Designing a minibinder against a Moraxella DUF5376 family protein

The covered surface of this Moraxella DUF5376 family protein includes a loop bearing a phenylalanine, an acidic stretch of helix, and aromatic side chains on nearby strands and loops. A 64-residue helical minibinder lies across it, mainly using its first and third helices. All structures and outcomes here come from computation, so they are plausible predictions that no experiment has checked.

Target sequence: MNINFFYKESETFKDGVFRPIAVCDGINKNYEIFCEYISELDIEFTKNIICNINESNFSFNISSESWGCEIDGDFIKIYFLYDEENPDYTSFISLNDFKFIINAWMDFLVKEDRNGVRLSLNSP

Starting binder: MTVRQVLRLLAKAKDLGQKRYLVKKALKIFKNMKDPDEKERVMRILAFLVRQHKGEIDIEEIRQ

The two are predicted to dock like this:
């Protein structure tokens, strides 16, 4: 299963504004929702997430504007702030996958790589 | 009704007619929004919710 980072305008609104986004290739709800969460992270917030995780500080608020994000043991729970109890909008990602992808997202944002980035994940 | 209330109703809506009505209502509010940060937030949420109903909600049809 692959996650792609690239710059693109909104498919829905086609507003001509190119934004960094994350998109999952396959049909995997957990990573589709995770990609929605990642796409809301700017450089400064992403840097703060990485720094706090590296220091084992899990009390730092890592929720984005639309997505609640909580560390639950070895997993990260992501849920939609506009319908928090809806399992269709809830994702569970391993902490290890979260760390890997967030570090790659930070590198992508810093480099501003217009060619895009492709991550391969060993999804069970 | 605020755009936030509309988006919460849209997220919970199960009936397609209600979903289309709420999308239309959200787009009308969105068109008139002046705060660029708020407008960007609403755009992301609305786009996500529209994508969840691929093939059932056509935003270009609703805009007309």
């Amino acid at each position: 299963m692959n996650i792609n980072f690239f710059y693109k305008e909104s498919e829905t609104f086609k507003d001509g504004v190119f934004r960094p986004i994350a998109v999952c290739d396959g049909i995997n709800k957990n990573y589709e929702i995770f990609c929605e969460y990642i796409s809301e992270l700017d450089i400064e917030f992403t840097k703060n997430i990485i720094c706090n995780i590296n220091e084992s500080n899990f009390s730092f608020n890592i929720s984005s504007e639309s997505w609640g994000c909580e560390i639950d043991g070895d997993f990260i729970k992501i849920y939609f702030l506009y319908d928090e109890e809806n399992p269709d909008y809830t994702s569970f990602i391993s902490l290890n996958d979260f760390k890997f992808i967030i570090n790659a997202w930070m590198d992508f944002l810093v480099k501003e790589d217009r060619n895009g980035v492709r991550l391969s994940l060993n999804s069970p | 009704m605020t755009v936030r209330q509309v988006l919460r109703l849209l997220a919970k809506a199960k009936d397609l007619g209600q979903k289309r009505y709420l999308v239309k209502k959200a787009l009308k509010i969105f068109k008139n929004m002046k705060d660029p940060d708020e407008k960007e937030r609403v755009m992301r949420i609305l786009a996500f919710l529209v994508r969840q109903h691929k093939g059932e909600i056509d935003i270009e049809e609703i805009r007309q």

Each step makes replacements in the incumbent, the best binder so far, and is compared with it.

Q: What does Q52K do in the binder's third helix?

A: The ranking hardly moves. Lysine rests against target Y89 as glutamine does, so the added charge seems to matter little. The starting design remains the incumbent.

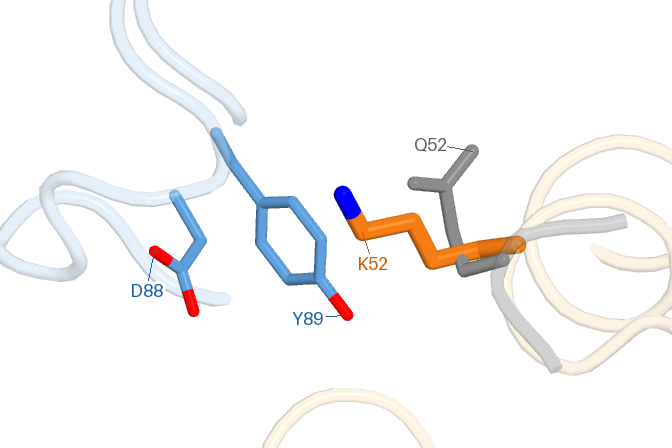
Q52K near target D88 and Y89, with the old side chain gray, the new one orange and target residues blue. Each close-up shows one of several predicted models, with close polar atoms joined by dashes; the text goes by what most predictions agree on, which may be fewer bonds.

Q: How do R4G, E40L and R44W fare together?

A: Predicted binding is far weaker, and they are dropped. In the incumbent, R4 hydrogen-bonds to target Y82, binder E40 forms a salt bridge with target R19, and R44 hydrogen-bonds to the target's S39 backbone. The new side chains are poorly equipped for these roles, but with no reliable placement of the variant, none can be singled out.

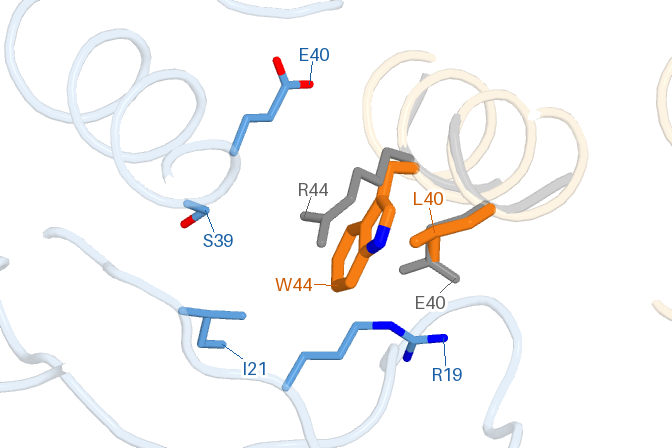
E40L and R44W, overlaid on the earlier pose, near target R19, S39 and E40.

Q: What follows from M43F, I45L and R51Q, all in the third helix?

A: The design ranks far worse and is discarded. Originally, M43 lies against target S10, F13 and R19, I45 against Y82, and R51 pairs with target E36. Neutral glutamine cannot form that salt bridge, a possible cause, although the variant's position is too uncertain to tell.

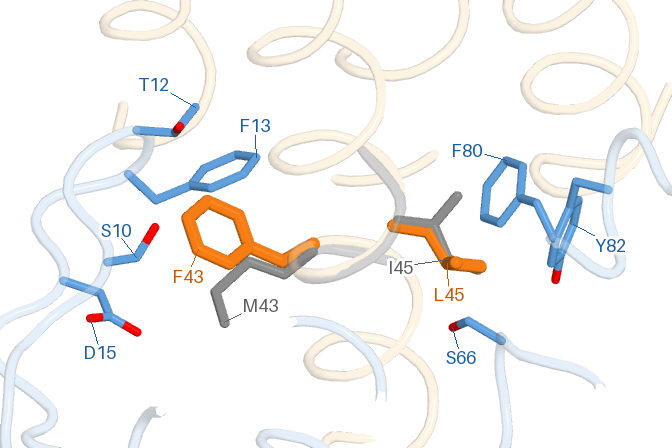
M43F and I45L, overlaid on the earlier pose, near target S10, F13, F80 and Y82.

Q: What is the effect of R41Q, L46F and R63F?

A: Computed binding goes down, so the incumbent stays. Q41 adds a hydrogen bond to target E65, and F46 reaches target T12 as well as F13, while F63 gives up arginine's faint touch on F13. The first helix, however, loses L7's contact with target Y82 and R8's bond to the L81 backbone, which may outweigh the gains.

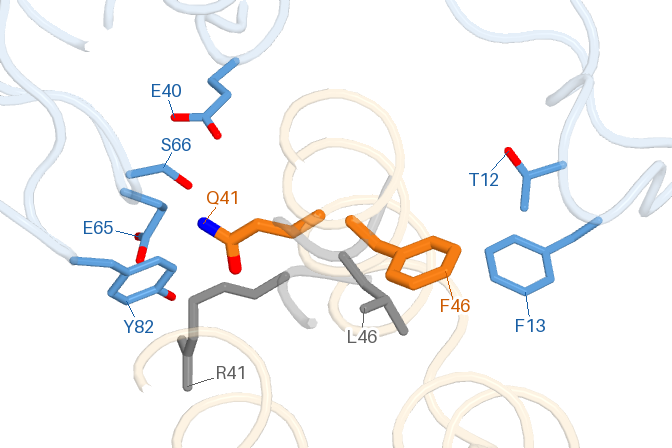
R41Q and L46F with target T12, F13, E65 and Y82.

Q: How does the binder respond to V3I, M43F, R44Y and A47E?

A: The modelled interface improves, and this design becomes the incumbent. E47 keeps alanine's contacts with target T12 and F13 and adds hydrogen bonds to S10 and T12, plausibly because its carboxylate suits their hydroxyls. Y44 rests on target E40, giving up the S39 bond but removing a positive charge beside target R19. F43 keeps methionine's partners, and position 3 stays off the interface. Elsewhere, R4 gains a salt bridge to target E65 while K12 loses one to D83. No single replacement can claim the credit.

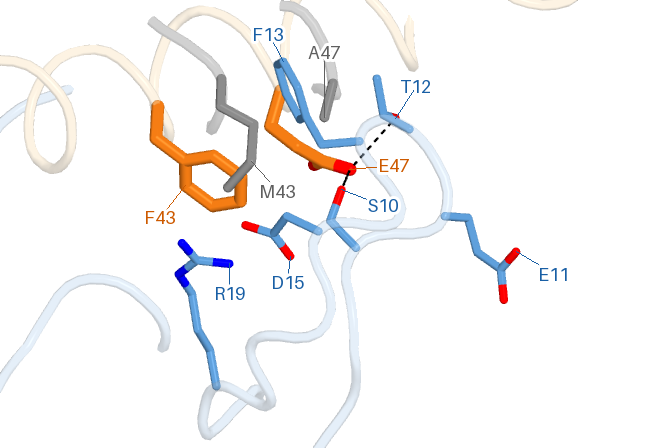
M43F and A47E with target S10, T12, F13 and R19.

Q: What happens with R41E, F48Y, Q52A and E60K?

A: The set is predicted to be damaging and is not kept. E41 puts a negative charge beside target E65, and R4's salt bridge to E65 disappears, so repulsion is a reasonable suspect. A52 no longer reaches target Y89. Y48 retains phenylalanine's contacts with target E36, W67, F80 and Y89, and position 60 loses only a marginal touch on K14.

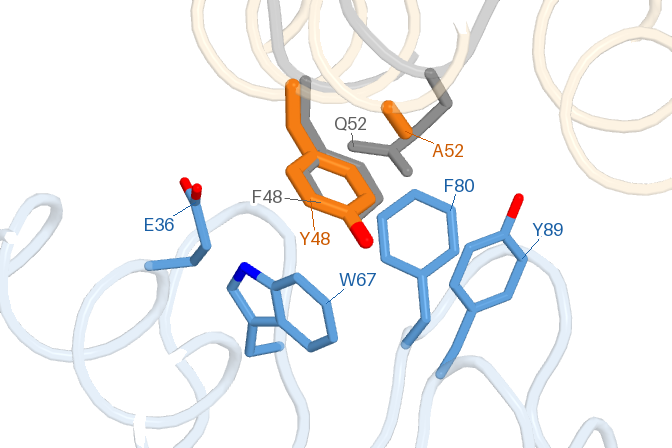
F48Y and Q52A with target E36, W67, F80 and Y89.

Q: Where do R4M, L46V and R51K leave the design?

A: It ranks worse, and the incumbent holds. V46 still touches target F13, and K51 preserves the salt bridge to E36. M4 lies against target Y82 but lacks arginine's hydrogen bond to it and salt bridge to E65. L7 and A11 also lose Y82, suggesting a loosened first helix.

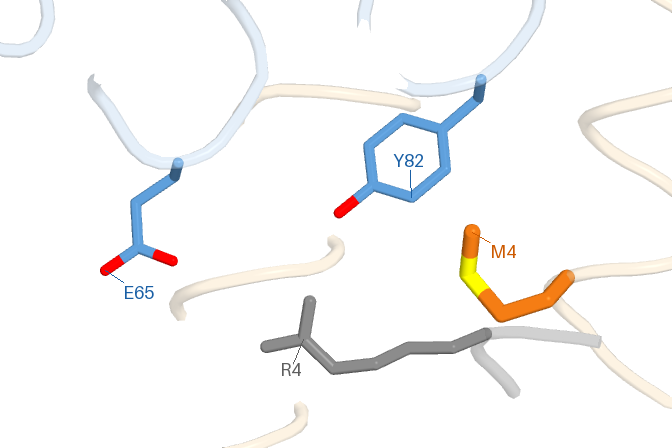
R4M with target E65 and Y82.

Q: What comes of L27N, Q52K and H53N?

A: Predicted binding is stronger, and all three are carried forward. N27, in the second helix, largely relinquishes leucine's contact with target F13. Binder I62 and R63 now lie against F13, and R63 hydrogen-bonds to the target's E11 backbone. K52 stays on target Y89, and position 53 has no lasting contact before or after. The benefit may be indirect, through the fourth helix settling onto the target loop.

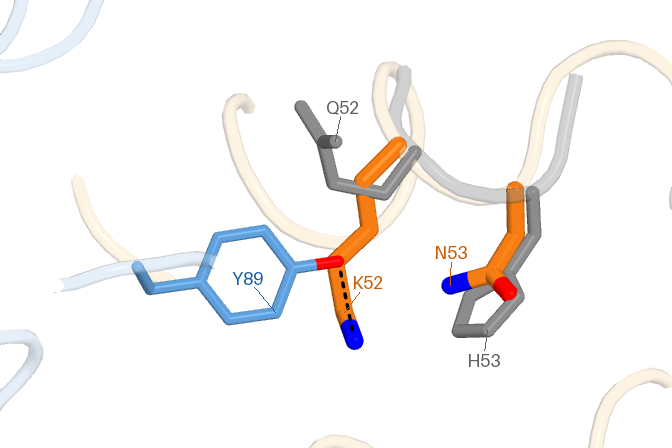
Q52K and H53N with target Y89.

Q: How do F48Y, L49K and K52A perform?

A: The design ranks far worse and is set aside, with no dependable pose. In the incumbent, F48, L49 and K52 cover the target's aromatic patch of W67, F80 and Y89. Replacing the leucine against F80 with a charged lysine could be costly, though the other replacements also alter this patch.

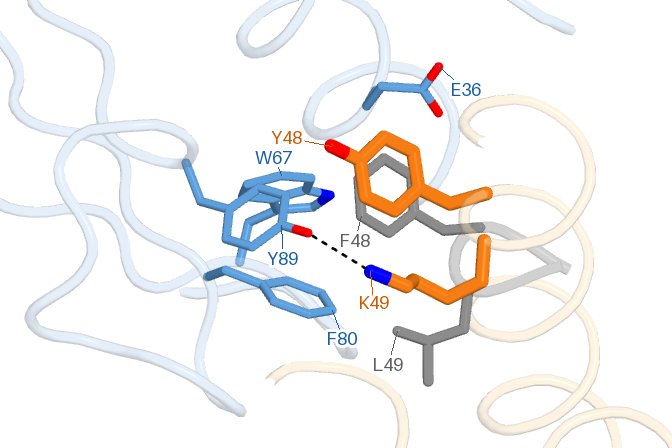
F48Y and L49K with target E36, W67, F80 and Y89.

Q: What do R8K, L49F and R63K bring?

A: The modelled interface deteriorates sharply, so none is retained. F49 keeps leucine's contact with target F80. K8 and K63 lose the arginines' hydrogen bonds to the target backbone at L81 and E11, and only graze Y82 and F13, respectively. R4 also loses its bonds to target E65 and Y82. Despite new salt bridges elsewhere, lysine may be a poor substitute for arginine's broad hydrogen-bonding tip.

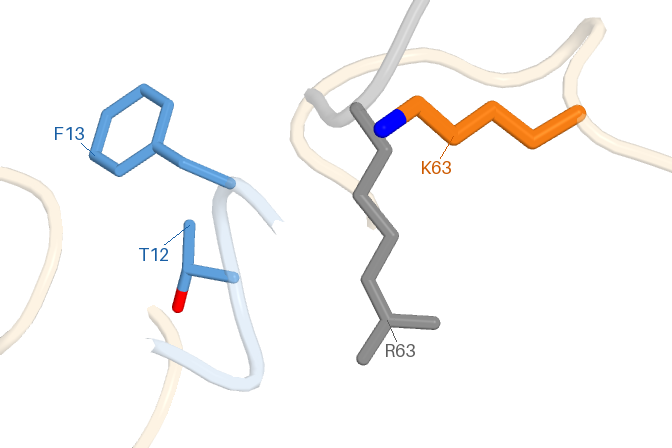
R63K, with the old binder overlaid on the new pose, near target T12 and F13.

Q: What is the result of E40D, R41Y and Y44T?

A: Computed binding falls steeply, and the incumbent stands. Binder D40 loses the salt bridge to target R19, probably because aspartate is shorter. Y41 stays on target E65 and adds a hydrogen bond to Y82, but R4's bridge to E65 goes. T44, like tyrosine, touches target E40. The lost charge pairs are plausible causes.

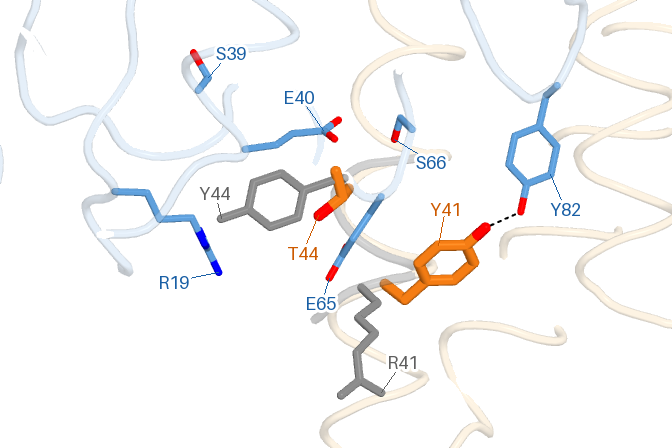
Y44T and R41Y with target R19, E40, E65 and Y82.

Q: What does L16P do in the second helix?

A: It is predicted to be tolerated, with no clear gain, and is not adopted. Neither side chain makes lasting contact with the target. Proline often disrupts helices, but may be accommodated near this one's start.

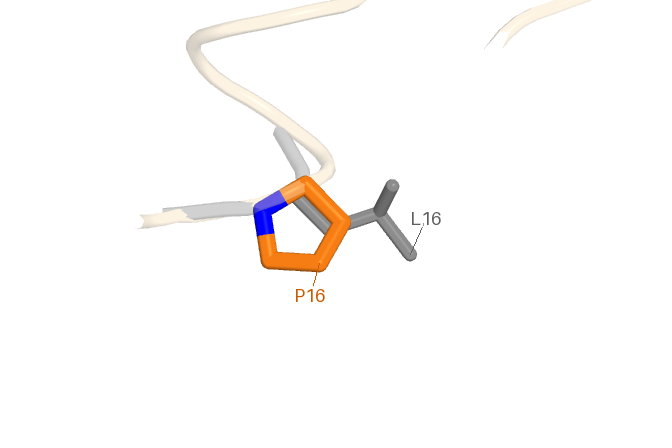
L16P, with no target residue close enough to be drawn.

Q: How do A11P, F30E and F48Y work out?

A: Predicted binding is much weaker, and the variant, which cannot be placed with confidence, is dropped. In the incumbent, A11 touches target Y82, F30 lies against F13, and F48 occupies the aromatic patch. Proline could distort the first helix, and glutamate replaces a hydrophobic contact with a charge. F48Y has only accompanied other replacements, so its own effect is unknown.

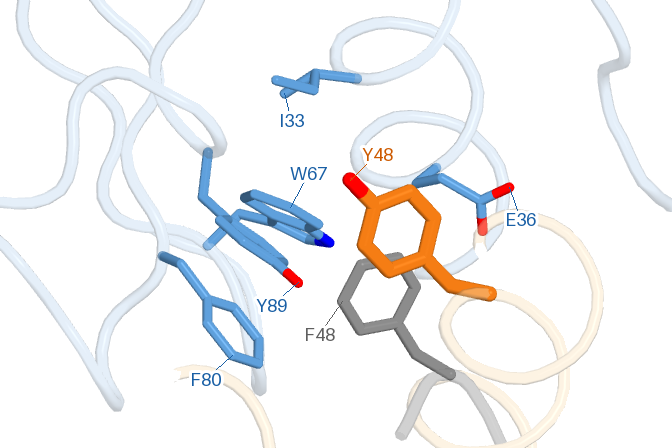
F48Y with target E36, W67, F80 and Y89.

Q: What about A11G in the first helix?

A: It is predicted to be advantageous and joins the incumbent. Alanine presses on target Y82, whereas glycine only brushes Y82 and D83. Binder I45 gains contact with target E65 and K52 with F80, while K12 eases off D83. Removing the methyl group may let the third helix seat more closely.

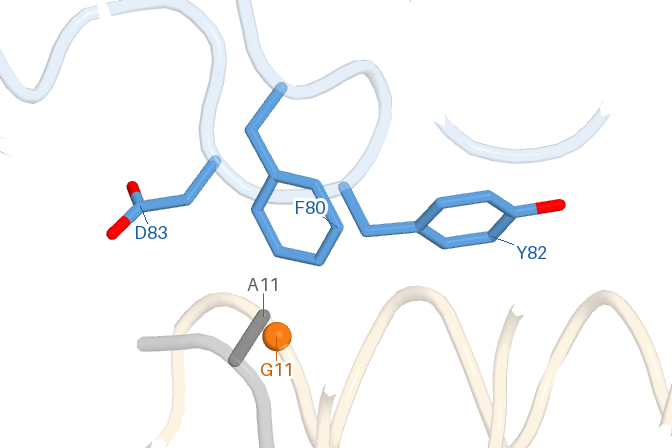
A11G with target F80, Y82 and D83.

Q: What is the outcome of K12R, F43M and F48G?

A: The design ranks far worse, has no trustworthy pose, and is not kept. K12 scarcely meets the target, and methionine at 43 previously touched the same target residues as phenylalanine. That makes F48G the leading suspect, since it strips away the ring lying against target E36, W67, F80 and Y89.

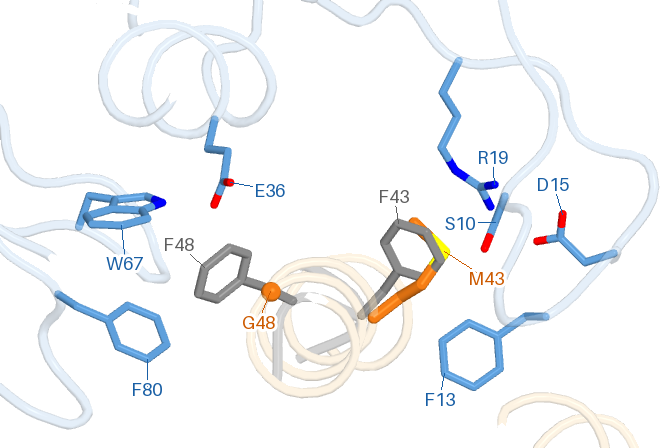
F43M and F48G with target F13, R19, W67 and F80.

Q: How does F43Y compare?

A: Computed binding is essentially unchanged, so F43 stays. Tyrosine keeps the contacts with target S10, F13 and R19, suggesting room for a hydroxyl, although binder R63 loses a hydrogen bond to the target's T12 backbone.

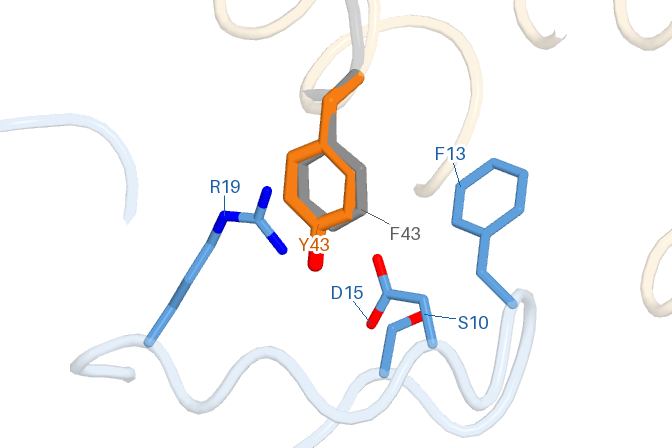
F43Y with target S10, F13, D15 and R19.

The best design overall carries V3I, A11G, L27N, M43F, R44Y, A47E, Q52K and H53N. It ranks far better than the start, and its interface is predicted with confidence.

Final binder: MTIRQVLRLLGKAKDLGQKRYLVKKANKIFKNMKDPDEKERVFYILEFLVRKNKGEIDIEEIRQ

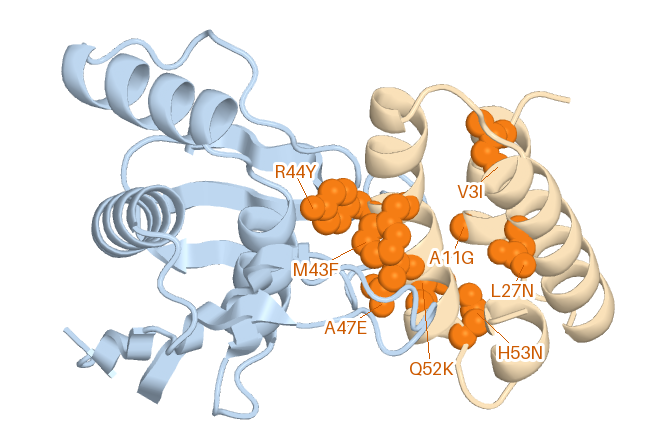
The final complex, with the target pale blue, the binder pale orange and side chains that differ from the start as orange spheres.

The predictions favor a binder whose third helix carries the interface. Binder F48 and L49 give the target's aromatic patch hydrophobic partners, with K52 alongside. Target F13 is surrounded by an aromatic ring at binder position 43, phenylalanine or tyrosine, and by F30, L46 and I62. Binder E47 and R63 supply hydrogen bonds to the same loop. Near target Y82, the predictions favor L7, R8 and I45, with glycine over alanine at 11 and an uncharged tyrosine at 44 farther along the interface.

The favored charge pairs are binder R4 with target E65, binder E40 with target R19, and binder R51 with target E36. The predictions argue against an acid at 41, shortening E40, removing the ring at 48, charges at 30 or 49, and replacing the arginines at 4, 8 and 63. These cautions come from combined replacements, so each remains an inference.